A surface that mixes charges with oily side chains poses an awkward problem: covering the oily parts is favorable, but every charge stripped of water needs a new partner. Here the surface belonged to a DUF5659 domain-containing protein from Limosilactobacillus, and the binder was an antibody Fv.

The target sequence was: MNTATLKALQNWLHGRGYILEQGDSQLILKYHGKERAVITSPDRYQVKDLDLDFNDWVEFNKCIRNIRHYLASND

The starting design was: VH: QVQLVQSGAEVKKPGASVKVSCKGSGYTDTGDLYHWVRQAPGQRLEWIGEIDPEDGDTYYNQKFKGRVTLTVDISASTAYMELSSLRSEDTAVYYCARDADPDDSSTYGLVWGQGTLVTVSS VL: DVVMTQSPLSLPVTPGEPASISCRSSQSDLEFDDNIFANWYLQKPGQSPQLLIYGLSKRLSGVPDRFSGSGSGTDFTLKISRVEAEDVGVYYCMQDMTDHGTFGQGTKVEIK

In silico complex, binder last:
């Protein structure tokens, strides 16, 4: 997956049911209107609402890794 | 039920490469990740990387960046890990793992291969 | 890298008694990492590791309910309410909220 631009990342996430919003100094990951994570750097993040079954948890982790890789690539 | 069978043990010299295969069976879901982990003698488990077989995207531990390549052959249900420029500290048991099929109640989520011993010695 | 540090490293137990394993992450910025989530694996003798607990406290389907995970900040705990003989092996905490996952040293649980 190409994460060189925020738009490409947002499109990839949207295909998985996630919305990524750009905040002031952070990215906010949402699923059906609920915040699932707030990411400020590749190694600085806060995860919200982890009541996920296993398959949803795996998918969430894929999404988080791509967001953090985007941040690392654009530091 | 989901099973992962890895290729046999390898003995390599420093500077060589090794390619470990991980053949899966018993699942129909292609959306799960293949994970690769190793354990050197007396050391903790160490994550190497993962690959999404759906689009081929890879995520590597920076420690191995430039030396590890993960690939998947979807038609053969086989994941591969190639580690190059081998050093003696790369001697370890290498494991693949994959998420279980959601419809397979006999697994505990992640299914692990049996491990492949790679020995790097002069 | 985030370092995961387990305690104790060796835990002899009597069947039927509770057991508790602690794990601490080296991520020191608690303002942003209050919710680093530990996963717990068991490696039984002669077997590959198997996942028990994911996302801090979620028990994988098929894992007995005597296993529970908890924690906050950088401190995490796996509890076994009543140890059984089949619970012997090495338990690892692991985090996967960085670019790569990191495992603790392992805690060897054995019957004394």
């Amino acid at each position: 997956m190409n994460t060189a631009t925020l738009k490409a990342l947002q499109n990839w996430l949207h295909g998985r049911g996630y919305i990524l919003e750009q905040g002031d100094s952070q990215l906010i990951l949402k699923y059906h209107g609920k915040e699932r994570a707030v990411i400020t750097s590749p190694d600085r993040y806060q995860v919200k609402d982890l009541d996920l079954d296993f398959n949803d948890w795996v998918e969430f982790n894929k999404c988080i890794r791509n967001i953090r890789h985007y941040l690392a690539s654009n530091d | 039920q989901v099973q992962l069978v890895q290729s046999g043990a390898e003995v390599k010299k420093p500077g060589a490469s090794v390619k470990v295969s991980c053949k899966g069976s018993g699942y129909t879901d292609t959306g799960d990740l293949y994970h690769w982990v190793r354990q050197a003698p007396g050391q903790r488990l160490e994550w190497i990387g993962e690959i999404d077989p759906e689009d081929g995207d890879t995520y590597y531990n920076q420690k191995f960046k430039g030396r590890v390549t993960l690939t998947v052959d979807i038609s053969a249900s086989t994941a591969y890990m190639e580690l190059s420029s081998l050093r003696s500290e790369d001697t370890a048991v290498y494991y693949c793992a994959r998420d279980a099929d959601p419809d397979d109640s006999s697994t505990y989520g992640l299914v692990w291969g049996q491990g492949t011993l790679v020995t790097v010695s002069s | 890298d985030v370092v995961m540090t387990q305690s104790p490293l060796s835990l002899p137990v009597t069947p039927g008694e509770p057991a508790s394993i602690s794990c601490r992450s080296s991520q020191s910025d608690l303002e942003f990492d209050d919710n680093i989530f530990a996963n717990w694996y068991l490696q039984k003798p002669g077997q590959s590791p198997q996942l028990l607990i994911y996302g801090l406290s979620k028990r994988l389907s098929g894992v007995p309910d005597r296993f529970s995970g908890s924690g906050s900040g950088t401190d995490f705990t796996l509890k076994i309410s009543r140890v059984e003989a089949e619970d012997v092996g090495v338990y690892y905490c692991m985090q996967d909220m960085t670019d790569h996952g990191t495992f603790g040293q392992g805690t060897k649980v054995e019957i004394k």

All structures and binding effects came from computation, and none was measured. Numbering ran sequentially along each chain. I'll mark antibody residues VH or VL, so unmarked residues are the target's.

The first mutant was VH Y59D+D99A, and predicted affinity rose. The starting design had no reliable pose, but now VH Asp59 formed a salt bridge with Arg68 and a hydrogen bond with His69, while VH Ala99 rested against Val58. An acid beside a base and a methyl beside a valine both made chemical sense, and both mutations were kept.

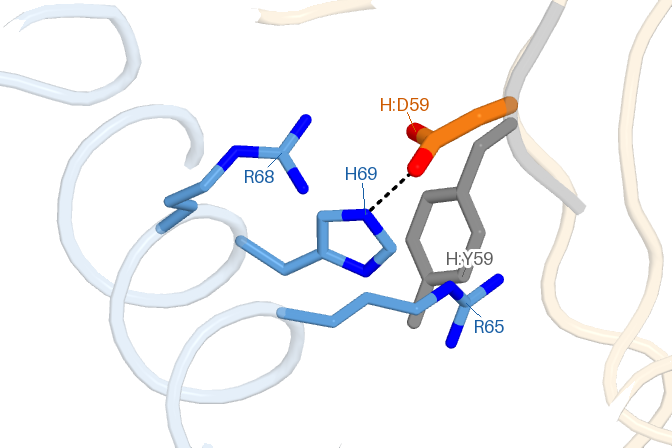
VH Y59D is shown near Arg65, Arg68 and His69, with the old side chain gray, the new one orange and target residues blue. The close-ups each come from a single predicted structure, whose polar contacts are dashed; the text goes by what most predictions agree on, which may be fewer bonds.

With VH D52Y+G109L and VL T98D, predicted affinity fell sharply. VH Asp52 had paired with Lys62, whereas the other two positions had only brushed the target. Losing that charge pair was a plausible cause, but the mutant gave no trustworthy pose to inspect.

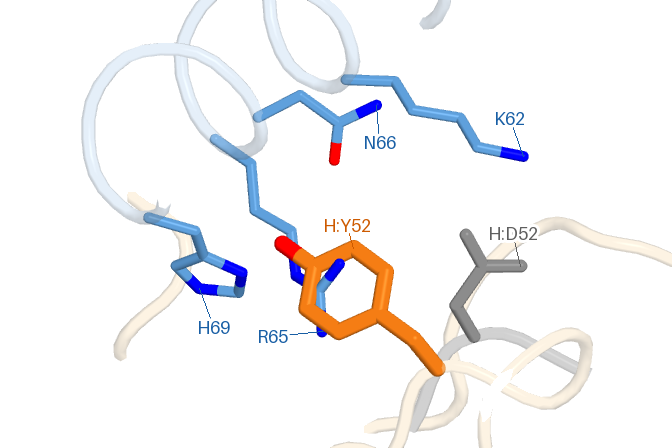
VH D52Y is overlaid on the earlier pose beside Lys62, Arg65, Asn66 and His69.

VH D52T+D55W was predicted to be severely damaging, and no convincing pose emerged. Again Lys62 lost an acidic partner, while a bulky indole replaced VH Asp55, which had grazed Met1 and Asn2. Either change could have been responsible.

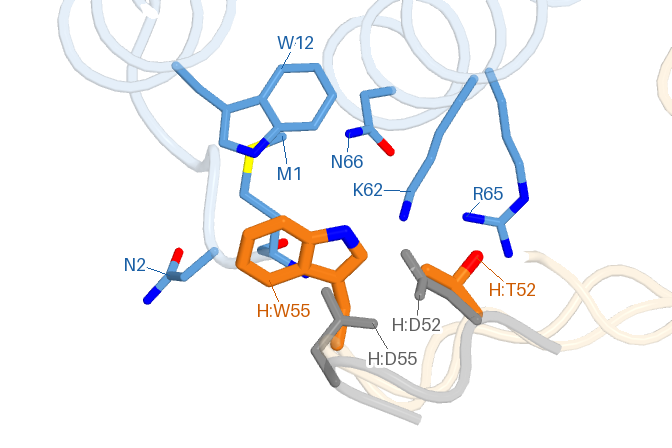
VH D52T+D55W is overlaid on the earlier pose near Met1, Asn2 and Lys62.

Next came VH D59Y with VL L60F+M97G, and predicted affinity fell steeply. This removed the acid facing Arg68, enlarged the leucine touching Phe54, and deleted a side chain lying against Tyr45 and Val47. With the pose uncertain, the blame could not be divided.

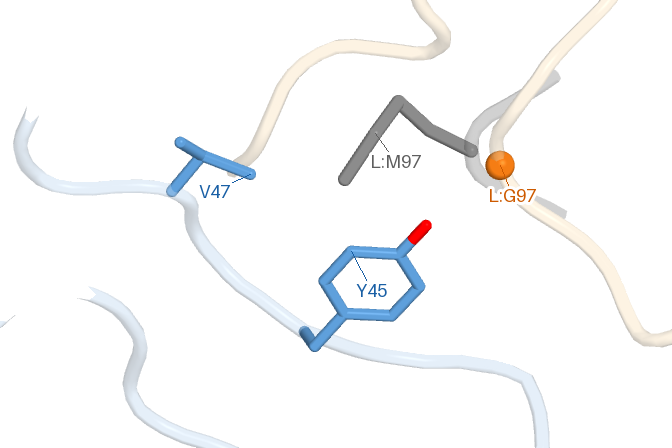
VL M97G is shown with Tyr45 and Val47.

VH D59Y alone was predicted to be damaging. The tyrosine gave up the contacts with Arg68 and His69 and merely skimmed Arg65, which lost its salt bridge to VH Asp57. A new backbone hydrogen bond from VL Thr98 to Arg68 apparently did not compensate. Aspartate therefore suited this spot better than tyrosine.

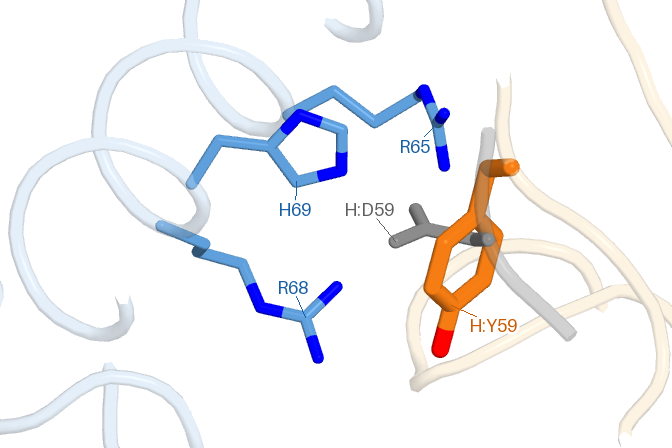
VH D59Y appears beside Arg65, Arg68 and His69.

For VL Y54D+D96G, predicted affinity fell a long way, leaving no dependable pose. VL Tyr54, a framework residue, had hydrogen-bonded to the backbone of Leu52 and Phe54 and nestled against Asp53, Phe54 and Trp57. VL Asp96 had made only glancing contacts, so I'd suspect the lost ring, and the acid placed near Asp53.

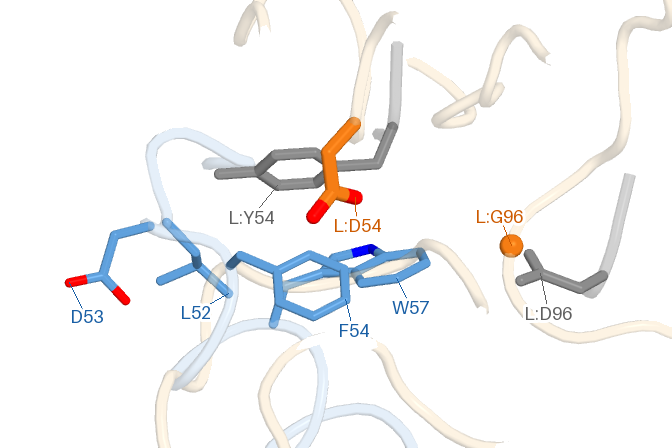
VL Y54D+D96G is overlaid on the earlier pose by Leu52, Asp53, Phe54 and Trp57.

VH E54D+G109R with VL L60K was predicted to be very damaging. It shortened an acid that had reached Lys62 and put positive charges at two positions next to the target's Phe54. Either could have been costly, though no credible pose showed which.

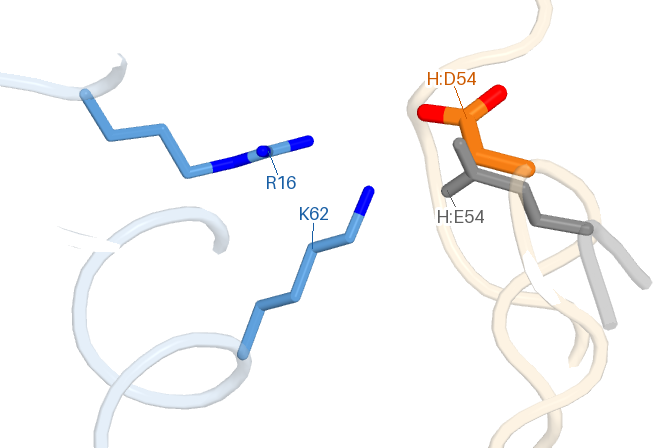
VH E54D is shown with Arg16 and Lys62.

Combining VH L33I with VL T98E made predicted affinity fall. VL Glu98 gained a hydrogen bond to Tyr45 and a salt bridge to Arg68, but the antibody shifted, and VH Ile33 met Lys62 where leucine had met Arg65. VH Gly31 and VH Glu54 lost their bonds to Lys62. New contacts with Trp12 and Arg16 seemingly failed to repay the losses.

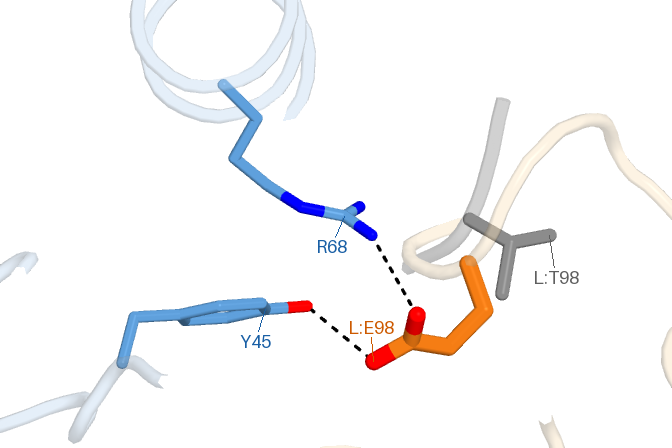
VL T98E appears in the new pose with Tyr45 and Arg68.

The single mutation VL L60Y was predicted to be highly damaging, and the pose became unreliable. The leucine had lain against Phe54. Phenylalanine and lysine here had also fared badly, albeit alongside other mutations, suggesting a preference for a moderately sized aliphatic side chain.

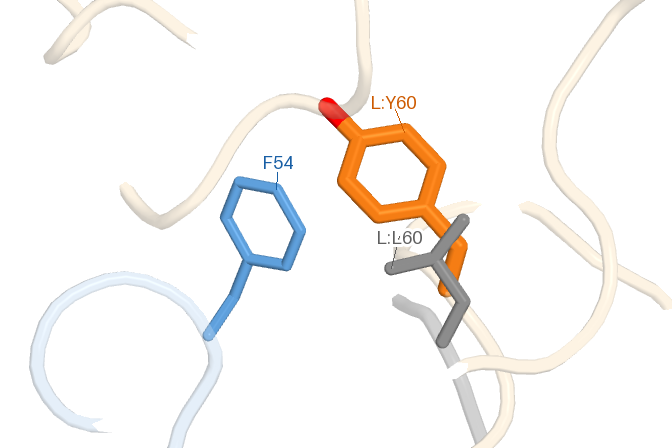
VL L60Y is shown beside Phe54.

VH D57Y+D59H was predicted to be tolerated, with little net change. The salt bridges from these positions to Arg65 and Arg68 disappeared, but in a shifted pose VH Tyr57 leaned on Lys62 and Asn66, and VH Asp55 reached Trp12 and Arg16. It looked like an even trade, and it was not kept.

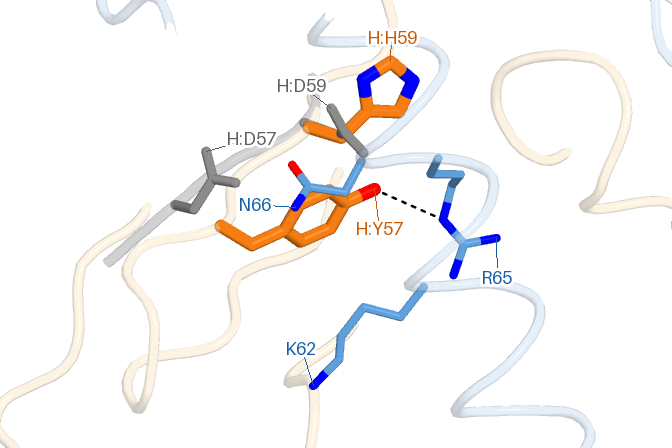
VH D57Y+D59H appears in the new pose with Lys62, Arg65 and Asn66.

With VH P102S, predicted affinity rose, giving a new best design so far. The proline had touched Asn55, the serine held no consistent contact, and VH Asp59 lost its salt bridge to Arg68. The contacts did not explain the gain, though removing proline may have relaxed the loop.

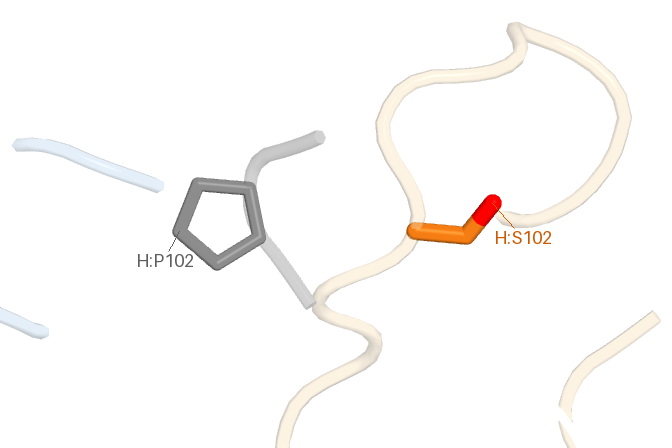
VH P102S is shown with no target residue close enough to draw.

On that background, VH D52R+G109A with VL D34N was predicted to be damaging. VH Asp52 had been bridging Lys62 and Arg65; the arginine instead lay near the like-charged Arg16 in a shifted pose. The other two positions lost only faint contacts, making charge reversal the likeliest cause.

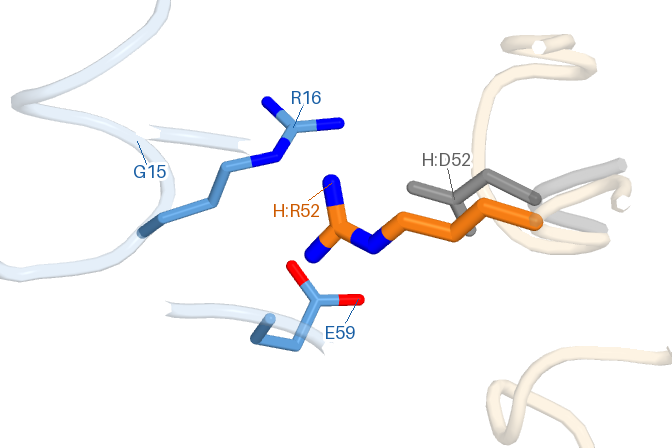
VH D52R appears in the new pose with Gly15, Arg16 and Glu59.

VH L33I+D57E with VL D29P lowered predicted affinity. VH Ile33 still touched Arg65, but VH Glu57 lacked the aspartate's salt bridge to that residue and its contacts with Met1. VL Pro29 lost a light touch on Arg44, and packing around Trp57 thinned. Keeping an acid's charge had not preserved its partners.

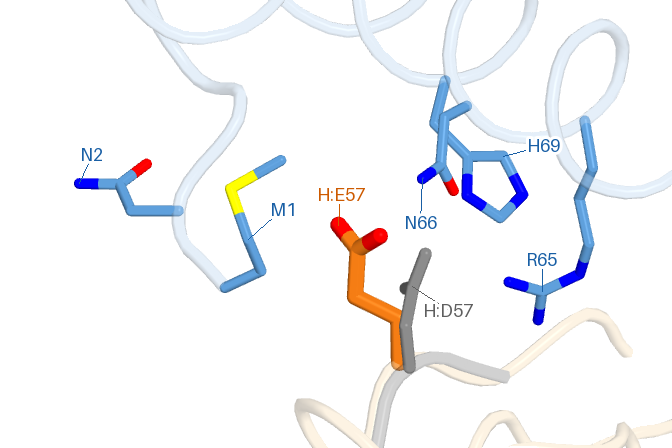
VH D57E is shown with Met1, Arg65 and His69.

VL D96E+M97G+T98Y left predicted affinity about level. Glycine gave up the methionine's packing against Trp57 and Asn61, which VL Glu96 only grazed, while VL Tyr98 settled against Asp43. Gains and losses perhaps cancelled, and the best design so far stood.

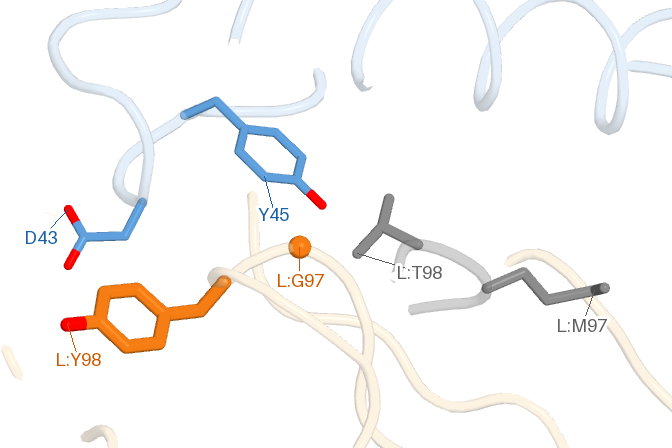
VL M97G+T98Y appears in the new pose with Asp43 and Tyr45.

VL N35S+M97G+T98Y was predicted to be advantageous and was carried forward. VL Tyr98 now hydrogen-bonded to Asp43, and VL Asp99 paired with that residue backbone to backbone. Elsewhere, VL Leu56 met Leu50 and VL Lys58 met Asp51. VL Ser35 itself only brushed Tyr45 and Gln46; the advantage over the previous mutant could have come from that serine or from retaining VL Asp96.

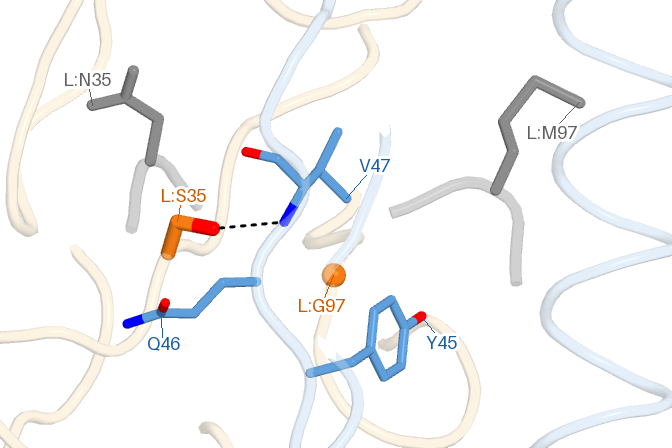
VL N35S+M97G appears in the new pose with Tyr45, Gln46 and Val47.

After VH D101L with VL F32S+D96Q, predicted affinity rose, and all three were kept. VH Leu101 covered Asn55 and Val58, where aspartate had made no lasting contact. VL Gln96 turned glancing contacts into packing against Tyr45 and Trp57, with hydrogen bonds to Tyr45 and Asn61, and VL Gly97 bonded to the Tyr45 backbone. VL Ser32, like its predecessor, had no stable partner. Neutral side chains probably suited this largely uncharged patch better than acids.

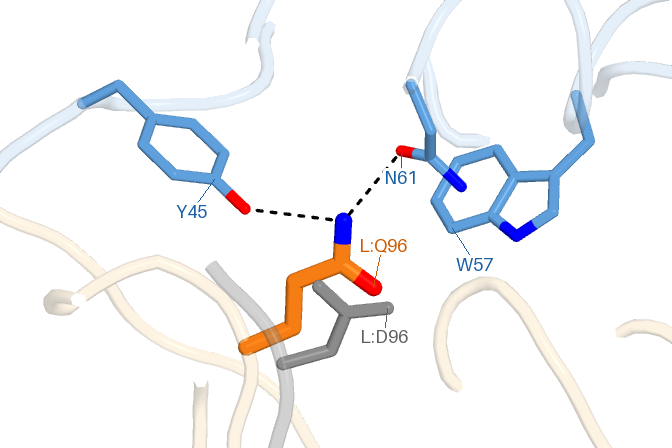
VL D96Q is shown with Tyr45, Trp57 and Asn61.

VH D57E with VL Q96E was predicted to be strongly damaging. VH Glu57 again missed the salt bridge to Arg65. VL Glu96 lost the hydrogen bonds to Tyr45 and Asn61, and the neighboring backbone bond to Tyr45 went too. Glutamate resembles glutamine in shape, but its charged side chain cannot donate a hydrogen bond and costs more to bury, which may explain part of the fall.

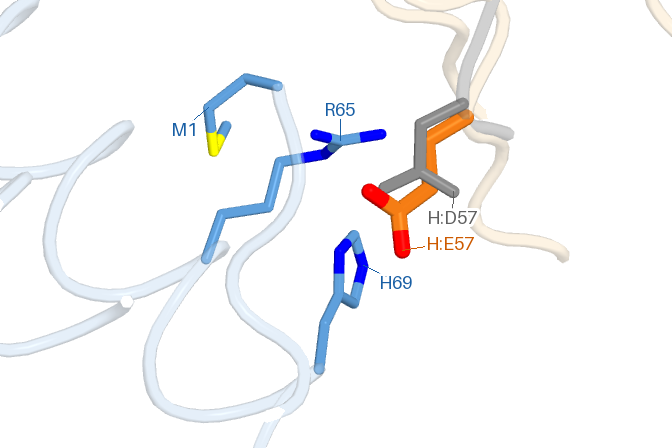
VH D57E appears beside Met1, Arg65 and His69.

The best design overall thus carried VH Y59D+D99A+D101L+P102S and VL F32S+N35S+D96Q+M97G+T98Y, with a confidently modelled interface and predicted affinity far above the start.

Its sequence was: VH: QVQLVQSGAEVKKPGASVKVSCKGSGYTDTGDLYHWVRQAPGQRLEWIGEIDPEDGDTDYNQKFKGRVTLTVDISASTAYMELSSLRSEDTAVYYCARAALSDDSSTYGLVWGQGTLVTVSS VL: DVVMTQSPLSLPVTPGEPASISCRSSQSDLESDDSIFANWYLQKPGQSPQLLIYGLSKRLSGVPDRFSGSGSGTDFTLKISRVEAEDVGVYYCMQQGYDHGTFGQGTKVEIK

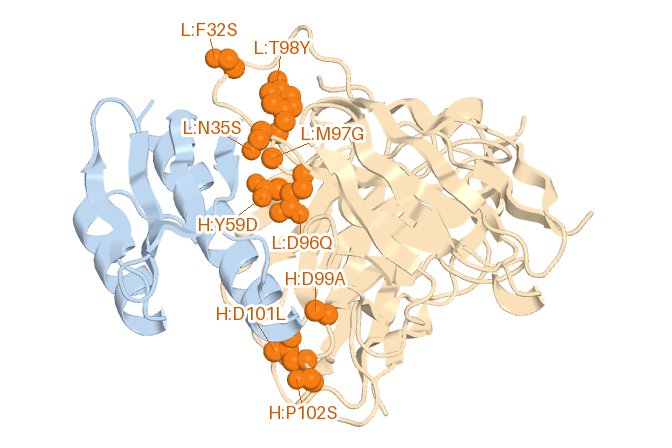
The final complex shows the target in pale blue, the binder in pale orange and the mutated side chains as orange spheres.

So what did this target want? Along its basic helix, the predictions favored acids: VH Asp52 and VH Glu54 for Lys62, VH Glu50 and VH Asp57 for Arg65, and VH Asp59 for His69. Around Phe54, Trp57 and Val58 they favored hydrophobic cover from VH Ala99, VH Leu101, VH Tyr108, VL Phe37, VL Tyr54 and VL Leu60. Near Tyr45 and Asp43 they favored a neutral amide, VL Gln96, followed by backbone pairing on either side of the VL Tyr98 ring.

They disfavored tyrosine at VH position 59 or VL position 60. Less certainly, because those mutations came in groups, they disfavored removing VH Asp52 or VL Tyr54, changing the length of VH Glu54 or VH Asp57, and turning VL Gln96 into an acid.